Designing an antibody Fv against the molybdopterin synthase sulfur carrier subunit

Starting design: VH: DVKLQESGGGLVQPGGSLKLSCAASGFTFSDYDFSWVRQTPEKRLEWVAYIGTGETIMYYPDTVKGRFTISRDNAKNTLYLQMNSLKEDTAMYYCARLVDDPDYGRTRDVWGAGTTVTVSS VL: DIQMTQSPSSLSASLGGKVTITCKASQDVYKYLAWYQHKPGKGPRLLIHYADTLEPGIPSRFSGSGSGRDYSFSISNLEPEDIATYYCLQTLLNGTFGGGTKLEIK

Target: MSINVLFFARYSEAVGWDSLEVEGDFATVEDLRKTLAADPGFEVLNETSLMCARNQELCNLDEPLQAGDEVAFFPPVTGG

Modelled complex:
């Protein structure tokens, strides 16, 4: 399946891309995250504070995926 | 010696398709990321596709997204670019190897000599 | 996208002289900036990465400097083989080339 992946804030500069097309078998956002984080340059996706969204809605890592979905990864923007 | 050689360029009509190949030698192909870069008739260089060490991670700028597909065959040490729905795509096309050092930040260290694609009506 | 403004677009200089080319980024690129030499009939050649680090085998008469948004590239003791077009590339995000500088030797 093909997933469109977006990176925001410092994650985009860490991975070097603001968007990617990712091919693979991903049942959940966590499957996608683990696959990406295993590649050199994507280690930032291992941060415990990582946030994600599917199709512009905040979600947990166990969110199910479908082909053509858009997934965003981003750090907490403001923590206070 | 590390070498990249493009092939498959030619003359094509608007709306047509063309597939470029890039043969690699002198290094472990499967260890590297690759890209296609084109030089327009105006002499501008533009990144047109990227692929990670597997066949799973790709990047396309909006100008070619949905029309171009990068792929690789690690067993054959060959990089490909499938170009569909050709329009304002006349350029010299280069394949390039990306450096795997974090200080390079996606810098292309080895390039081929290029293959020409001409889209004319 | 990060825009790269490269200046000048062309220049002419004498053998043995020195030239300087500049690139300005639309935002801080944190020294993720490379310089390329491009001659007709050949692929671009990487000269410098990380703003100021010379590639192995590149003569020391080539140099780079800069930080933030403002970067410079210089060639001293110009030789006939330096006739080429030179490009900067920001490598922080997505990759964007400068417009190029055509160098001629008069």
């Amino acid at each position: 399946m093909s997933i469109n992946v977006l990176f925001f804030a410092r994650y985009s500069e860490a991975v070097g891309w603001d968007s990617l097309e990712v091919e693979g078998d991903f049942a959940t956002v966590e499957d996608l995250r683990k696959t990406l984080a295993a590649d050199p340059g994507f280690e930032v996706l291992n941060e415990t504070s990582l946030m994600c969204a599917r199709n512009q809605e905040l979600c947990n890592l166990d969110e199910p995926l479908q082909a053509g979905d858009e997934v965003a990864f981003f750090p907490p923007v403001t923590g206070g | 010696d590390v070498k990249l050689q493009e092939s498959g360029g030619g003359l094509v009509q608007p709306g047509g398709s063309l597939k470029l190949s890039c043969a690699a030698s002198g290094f472990t192909f499967s260890d590297y990321d690759f890209s296609w870069v084109r030089q327009t008739p105006e002499k501008r260089l533009e990144w047109v596709a990227y692929i990670g060490t597997g066949e799973t991670i790709m990047y396309y700028p909006d100008t070619v997204k949905g029309r171009f597909t990068i792929s690789r065959d690690n067993a054959k040490n060959t990089l490909y670019l499938q170009m569909n729905s050709l329009k304002e795509d006349t350029a010299m096309y280069y394949c390039a190897r990306l450096v795997d050092d974090p200080d390079y930040g996606r810098t292309r260290d080895v390039w081929g000599a290029g293959t020409t694609v001409t889209v004319s009506s | 996208d990060i825009q790269m403004t490269q200046s000048p677009s062309s220049l002419s200089a004498s053998l043995g002289g020195k030239v300087t080319i500049t690139c300005k980024a639309s935002q801080d690129v944190y020294k993720y900036l490379a310089w390329y030499q491009h001659k007709p009939g050949k692929g671009p050649r990487l000269l410098i990465h990380y703003a100021d680090t010379l590639e192995p085998g590149i003569p020391s008469r080539f140099s780079g400097s800069g930080s933030g948004r403002d970067y410079s590239f210089s060639i001293s003791n110009l030789e006939p083989e330096d006739i080429a077009t030179y490009y900067c590339l920001q490598t922080l995000l997505n990759g964007t080339f400068g417009g190029g500088t055509k160098l001629e030797i008069k």

The starting design surrounds a target loop containing Trp17. Heavy-chain Trp47, Tyr50, Tyr59 and Arg106 and light-chain Leu93 all touch that tryptophan, while light-chain Asn94 hydrogen-bonds to target Gly16 and Asp18. Heavy-chain CDR-H2 runs along a target strand, making backbone hydrogen bonds to Glu21 and Glu23.

All structures and outcomes here are computed predictions, unverified by measurement. Numbering is sequential along each chain. Each trial is compared with the parent, the best design up to that point.

Trial 1. Q: What is the expected binding outcome of heavy-chain Arg106→Tyr? A: Probably greatly diminished binding. In the parent, this CDR-H3 arginine lies against target Trp17 and hydrogen-bonds to the backbone of Val15. The variant cannot be placed reliably, perhaps because a rigid ring cannot copy arginine's flexible reach.

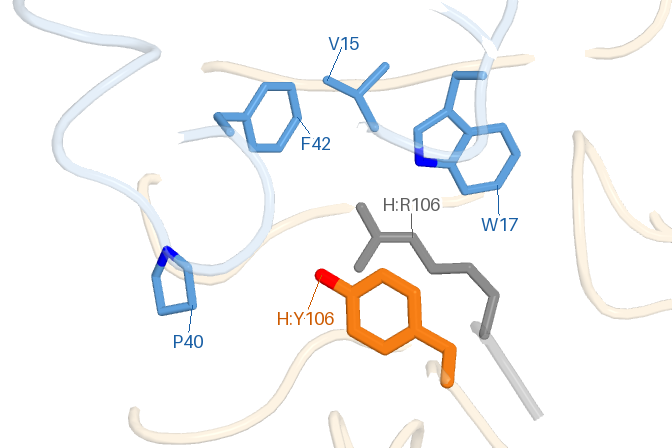
Heavy-chain Arg106→Tyr, overlaid on the parent's pose near target Val15 and Trp17, with the old side chain gray, the new one orange and target residues blue. In every panel, a dashed line is a polar contact in that particular model; the discussion ignores those that don't recur across predictions.

Trial 2. Q: Is light-chain Leu93→Trp with Asn94→Asp predicted to improve, impair or maintain binding? A: It likely impairs it severely. These CDR-L3 positions contact target Ser12 and Gly16 through Asp18, and the variant has no dependable pose. Tryptophan may crowd the site, and aspartate may repel target Asp18; either could be responsible.

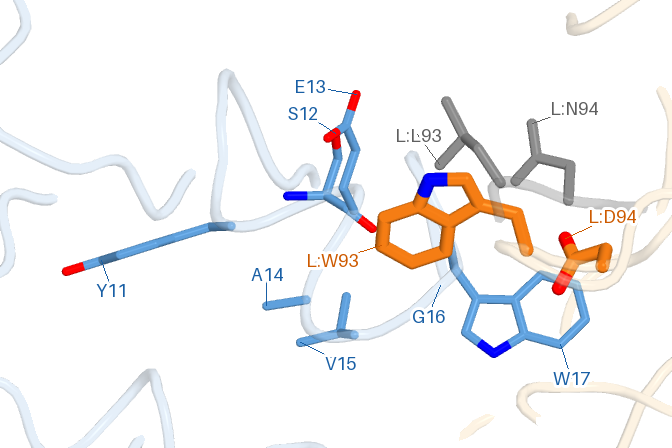
Light-chain Leu93→Trp and Asn94→Asp, overlaid on the parent's pose near target Ser12, Gly16 and Trp17.

Trial 3. Q: Is heavy-chain Tyr50→Val modelled as a better, worse or equivalent binder? A: A far worse one. The CDR-H2 tyrosine rests against target Trp17, and with valine the placement becomes uncertain. The small side chain probably supports the tryptophan less well than a broad ring.

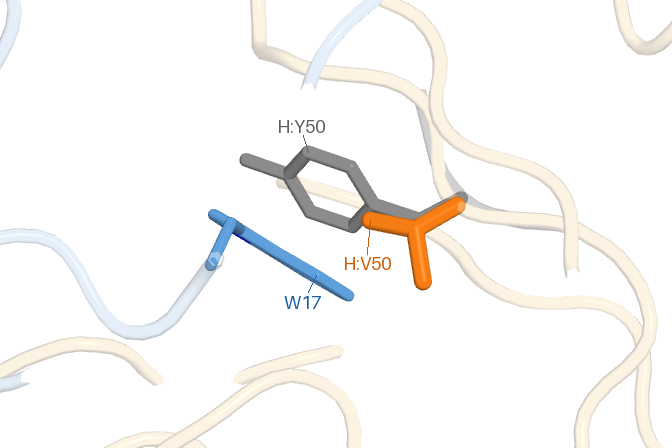
Heavy-chain Tyr50→Val, overlaid on the parent's pose beside target Trp17.

Trial 4. Q: How does light-chain Leu93→Phe compare with the parent in predicted affinity? A: It falls short. Leucine nestles against target Ser12, Trp17 and Asp18, whereas phenylalanine only grazes Val15, Trp17 and Gly41 in a different pose. The ring seems too bulky for the original arrangement.

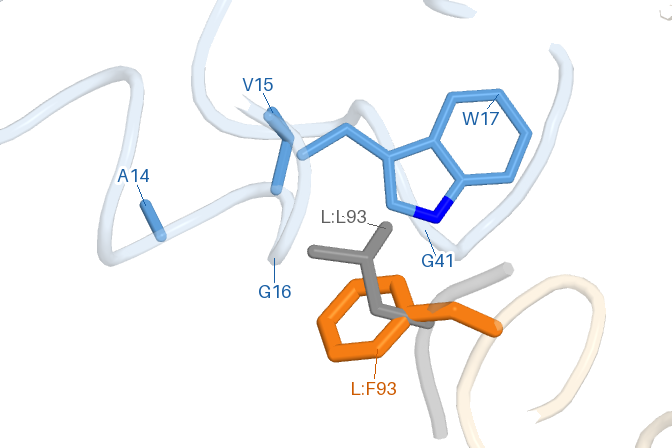
Light-chain Leu93→Phe, with the parent overlaid on the new pose, near target Val15, Trp17 and Gly41.

Trial 5. Q: In predicted binding, is light-chain Gln27→His with Asn94→Asp an improvement or a regression? A: A large regression, with no reliable pose. Gln27, in CDR-L1, only brushes target Glu13, while Asn94 hydrogen-bonds to target Asp18. Aspartate loses the side-chain donor and adds a like charge, making it the likelier cause, though it is never tested alone.

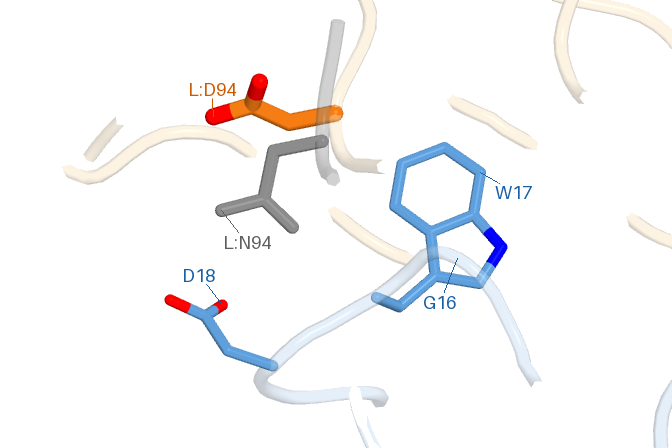
Light-chain Asn94→Asp, overlaid on the parent's pose near target Gly16, Trp17 and Asp18.

Trial 6. Q: Would light-chain Leu93→Ile be expected to bind better or worse than the parent? A: Far better. Isoleucine keeps leucine's contacts with target Ser12, Trp17 and Asp18 and adds Glu13. Heavy-chain Arg106 also shifts its hydrogen bond from the backbone of target Val15 to that of Gly16, and settles against that glycine. The same bulk, branched nearer the backbone, apparently fits more closely. This variant becomes the parent.

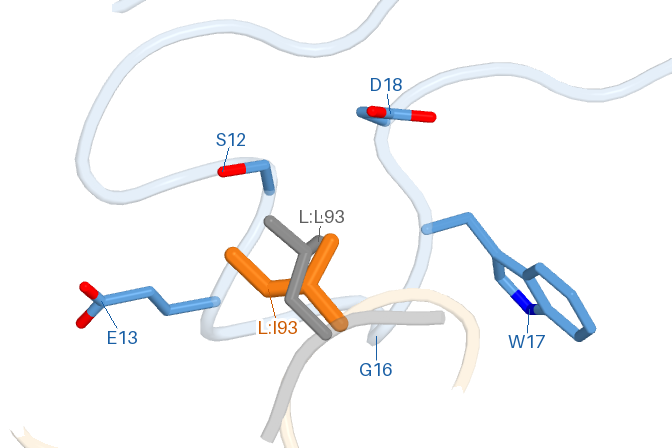
Light-chain Leu93→Ile among target Ser12, Glu13, Trp17 and Asp18.

Trial 7. Q: What is the expected outcome of heavy-chain Tyr59→Trp with light-chain Asn94→Met? A: Probably much weaker binding. Heavy-chain position 59 still touches target Trp17. Methionine keeps the backbone bond to target Gly16 but trades the hydrogen bonds to Asp18 for simple contact with Trp17 and Asp18. Heavy-chain Arg106 swings back to target Val15, and heavy-chain Met58 loses its packing against target Glu21. The missing hydrogen bonds plausibly matter, but neither mutation is isolated.

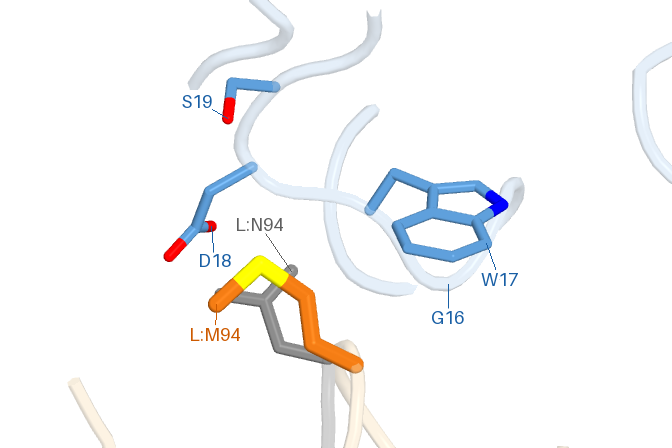
Light-chain Asn94→Met near target Gly16, Trp17 and Asp18.

Trial 8. Q: Is heavy-chain Met58→Phe with light-chain Leu92→Phe predicted to improve, impair or maintain binding? A: It likely improves it. Heavy-chain Phe58 keeps the backbone bond to target Glu21 and lies across both Glu21 and Glu23, where the parent's methionine covers only Glu21. Light-chain Phe92 touches target Glu13, as leucine did. Rings may cover the glutamates' carbon stems better, though the credit cannot be divided. Both mutations carry forward.

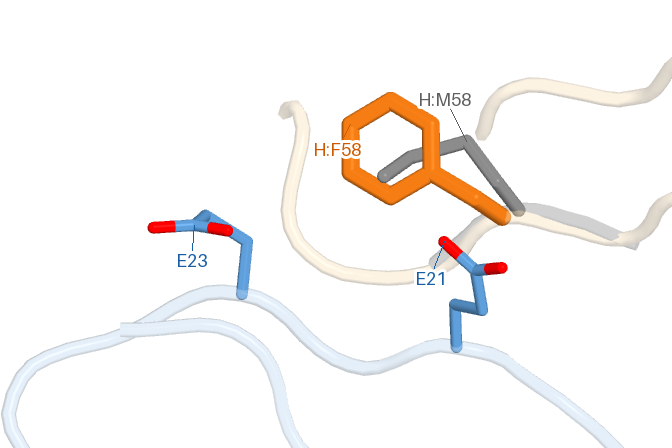
Heavy-chain Met58→Phe beside target Glu21 and Glu23.

Trial 9. Q: Is heavy-chain Asp33→Ala with Gly52→Asn modelled as a better, worse or equivalent binder? A: About equivalent. Neither position, in CDR-H1 and CDR-H2 respectively, holds a lasting target contact before or after. Heavy-chain Phe58 loses touch with target Glu23 at no evident cost. The parent stays.

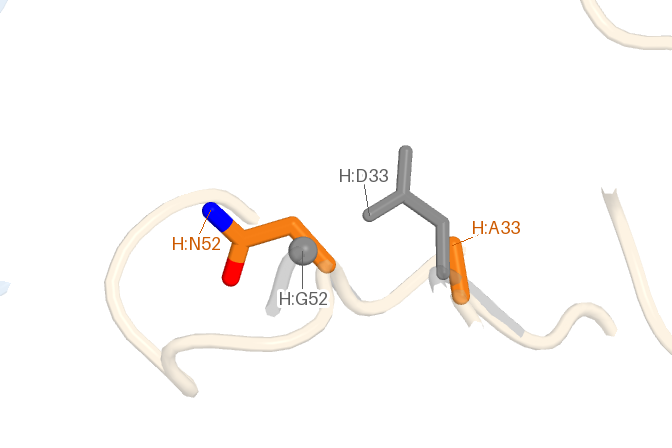
Heavy-chain Gly52→Asn and Asp33→Ala, with no target residue close enough to draw.

Trial 10. Q: How does heavy-chain Arg106→Tyr compare with the current parent in predicted affinity? A: It falls short. Arginine hydrogen-bonds to the target Gly16 backbone and lies against Gly16 and Trp17; tyrosine merely skims Trp17. As in trial 1, this spot appears to suit a long, flexible donor.

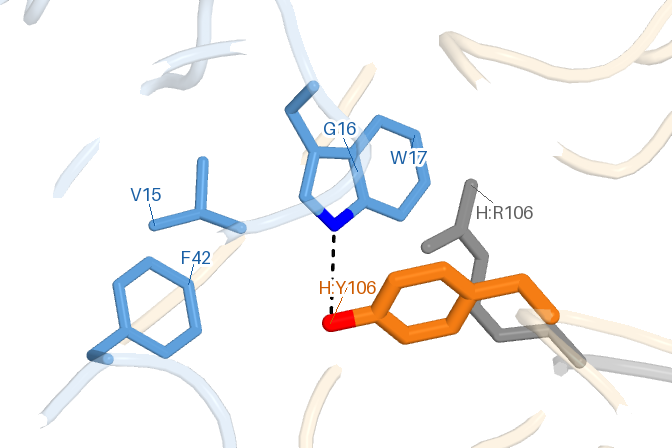
Heavy-chain Arg106→Tyr near target Gly16 and Trp17.

Trial 11. Q: In predicted binding, is heavy-chain Phe58→Ser an improvement or a regression? A: A large regression. The backbone bond to target Glu21 survives, but serine covers neither Glu21 nor Glu23, and light-chain Ile93 loses contact with target Asp18. Backbone pairing seems insufficient without a sizeable side chain over the strand.

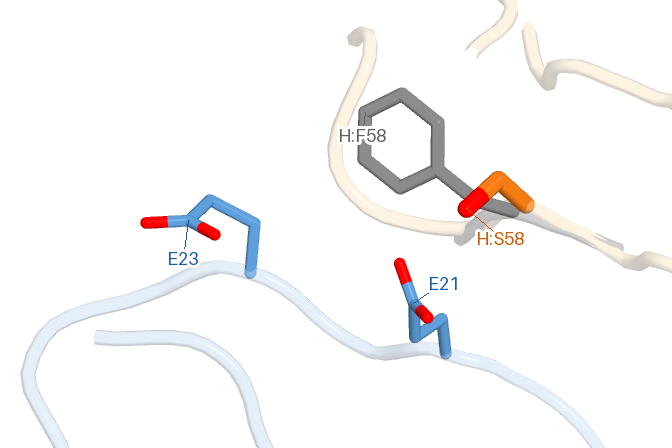
Heavy-chain Phe58→Ser beside target Glu21 and Glu23.

Trial 12. Q: Would heavy-chain Gly52→Asn alone be expected to bind better or worse than the parent? A: Neither; about the same. Asparagine finds no steady partner, and heavy-chain Phe58 again slips off target Glu23, suggesting that contact is dispensable. The mutation is not kept.

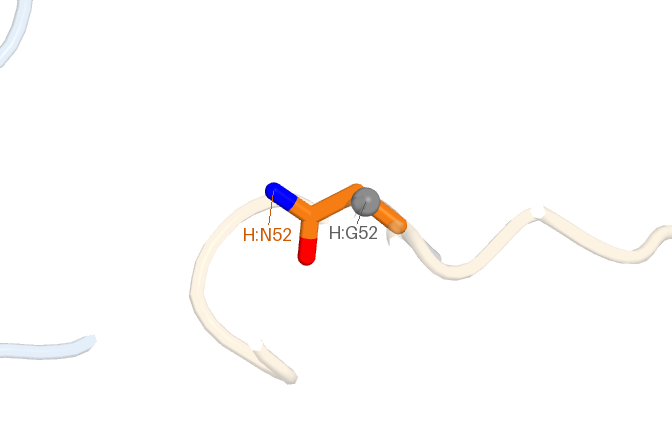
Heavy-chain Gly52→Asn, with no target residue near enough to show.

Trial 13. Q: What is the expected outcome of light-chain Glu55→Asn? A: Probably unchanged binding. Neither side chain at this CDR-L2 position engages the target, which likely explains why removing the charge matters little. The parent stays.

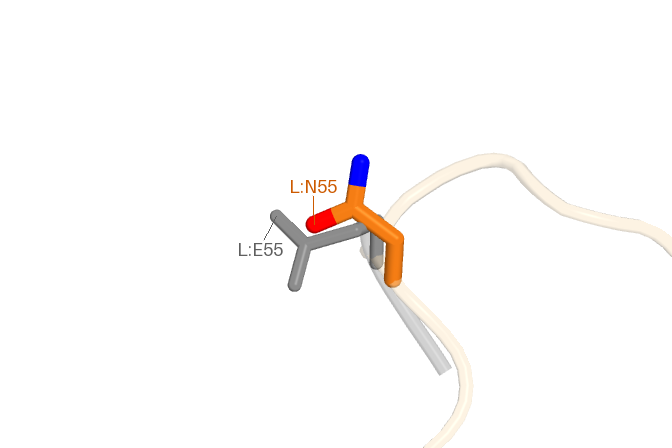
Light-chain Glu55→Asn, with no target residue within drawing range.

Trial 14. Q: Are heavy-chain Gly52→Asn, Thr56→Asn, Asp100→Tyr and Arg108→Leu together predicted to improve, impair or maintain binding? A: They likely improve it. Asn52 now hydrogen-bonds to target Asp39, and Tyr100 in CDR-H3 rests on target Pro40 and Gly41; neither position made steady contact before. Asn56 keeps the backbone bond to target Glu23, and Leu108, like the arginine, stays off the target. Heavy-chain Ile57 gains target Asp39, while heavy-chain Phe58 loses Glu23. Engaging this second target loop may explain the gain, but Asn52 was neutral alone and no single mutation can be credited. All four carry forward.

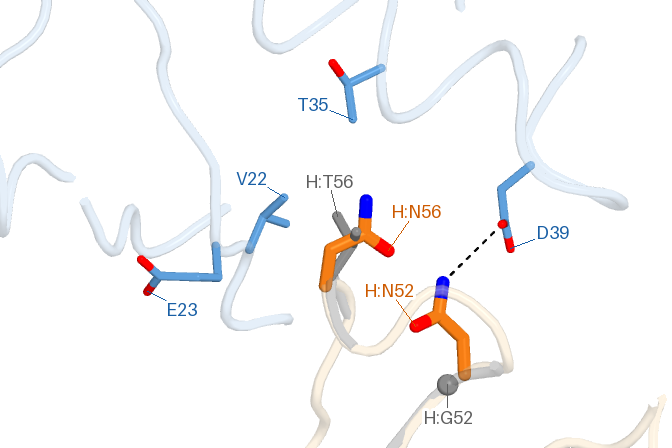
Heavy-chain Thr56→Asn and Gly52→Asn near target Glu23 and Asp39.

Trial 15. Q: Is the variant with heavy-chain Ile57→Leu, Phe58→Asp, Tyr59→Gln and Arg106→Ser modelled as a better, worse or equivalent binder? A: A far worse one, with no trustworthy pose. In the parent, Ile57 sits against target Leu20, Leu36, Asp39 and Phe42, Phe58 covers target Glu21, and Tyr59 and Arg106 flank target Trp17. Acid beside Glu21 and less cover for Trp17 could both hurt, but the effects are inseparable.

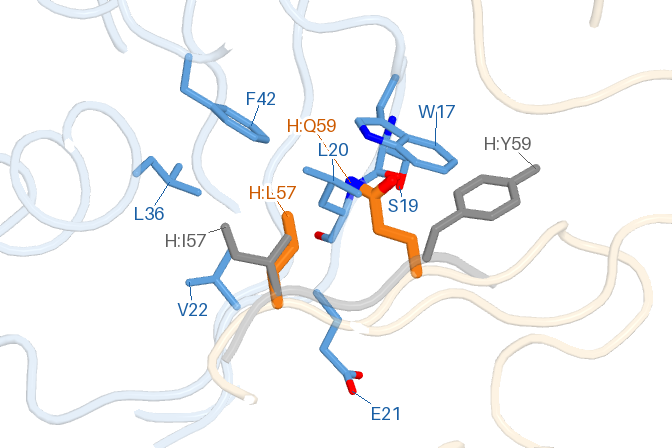
Heavy-chain Ile57→Leu and Tyr59→Gln, overlaid on the parent's pose near target Trp17, Leu20, Leu36 and Phe42.

Trial 16. Q: How does heavy-chain Tyr50→Val, Asn56→Ile and Ile57→Lys with light-chain Ile93→Gln compare with the parent in predicted affinity? A: It falls short. On the heavy chain, Val50 still touches target Trp17, and Ile56 adds packing to its backbone bond with target Glu23. Lys57 keeps the hydrophobic contacts and forms a salt bridge to target Asp39, while Asn52 loses its bond there. Light-chain Gln93 hydrogen-bonds to target Ser12 but gives up isoleucine's packing. The new polar contacts apparently do not repay the losses, though the blame cannot be apportioned.

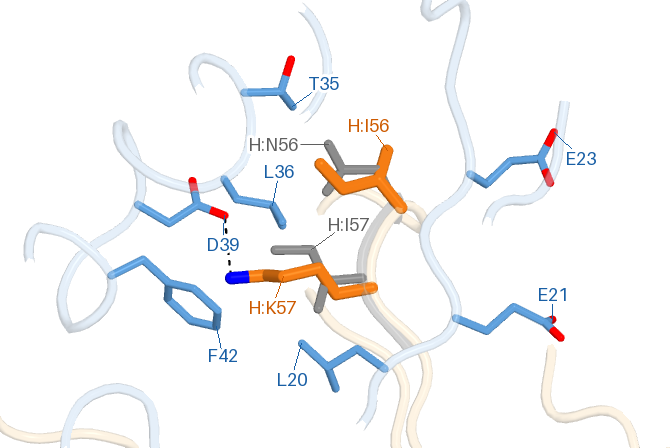
Heavy-chain Ile57→Lys and Asn56→Ile near target Leu20, Glu23, Leu36, Asp39 and Phe42.

The best design overall comes from trial 14 and is predicted to bind far better than the start, with a confidently modelled interface. It carries heavy-chain Gly52→Asn, Thr56→Asn, Met58→Phe, Asp100→Tyr and Arg108→Leu, and light-chain Leu92→Phe and Leu93→Ile.

Final design: VH: DVKLQESGGGLVQPGGSLKLSCAASGFTFSDYDFSWVRQTPEKRLEWVAYINTGENIFYYPDTVKGRFTISRDNAKNTLYLQMNSLKEDTAMYYCARLVYDPDYGRTLDVWGAGTTVTVSS VL: DIQMTQSPSSLSASLGGKVTITCKASQDVYKYLAWYQHKPGKGPRLLIHYADTLEPGIPSRFSGSGSGRDYSFSISNLEPEDIATYYCLQTFINGTFGGGTKLEIK

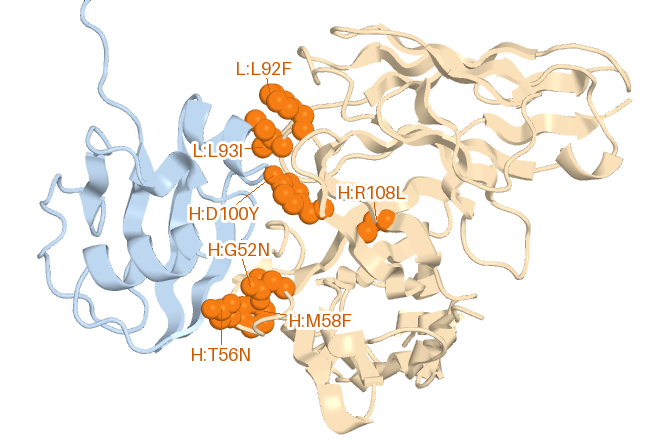
The final complex, with the target pale blue, the binder pale orange and side chains that differ from the start as orange spheres.

What does this target want from a binder? The predictions favor enclosing target Trp17 with aromatic heavy-chain residues at 47, 50 and 59, heavy-chain Arg106 reaching the loop backbone, and a compact, branched isoleucine at light-chain 93. Target Asp18 appears to want a neutral hydrogen-bond donor such as light-chain Asn94. Along the target strand, they favor backbone pairing through heavy-chain 56 and 58, a large hydrophobic side chain at 58, and heavy-chain Ile57 against target Leu20, Leu36 and Phe42. Heavy-chain Asn52 and Tyr100 extend the interface to target Asp39 through Gly41, though their benefit appears only within a group of mutations.

The predictions argue against rings at light-chain 93, tyrosine at heavy-chain 106, and small side chains at heavy-chain 50 or 58. Acids facing target Asp18 or Glu21 also look unfavorable, although they were tried only alongside other mutations.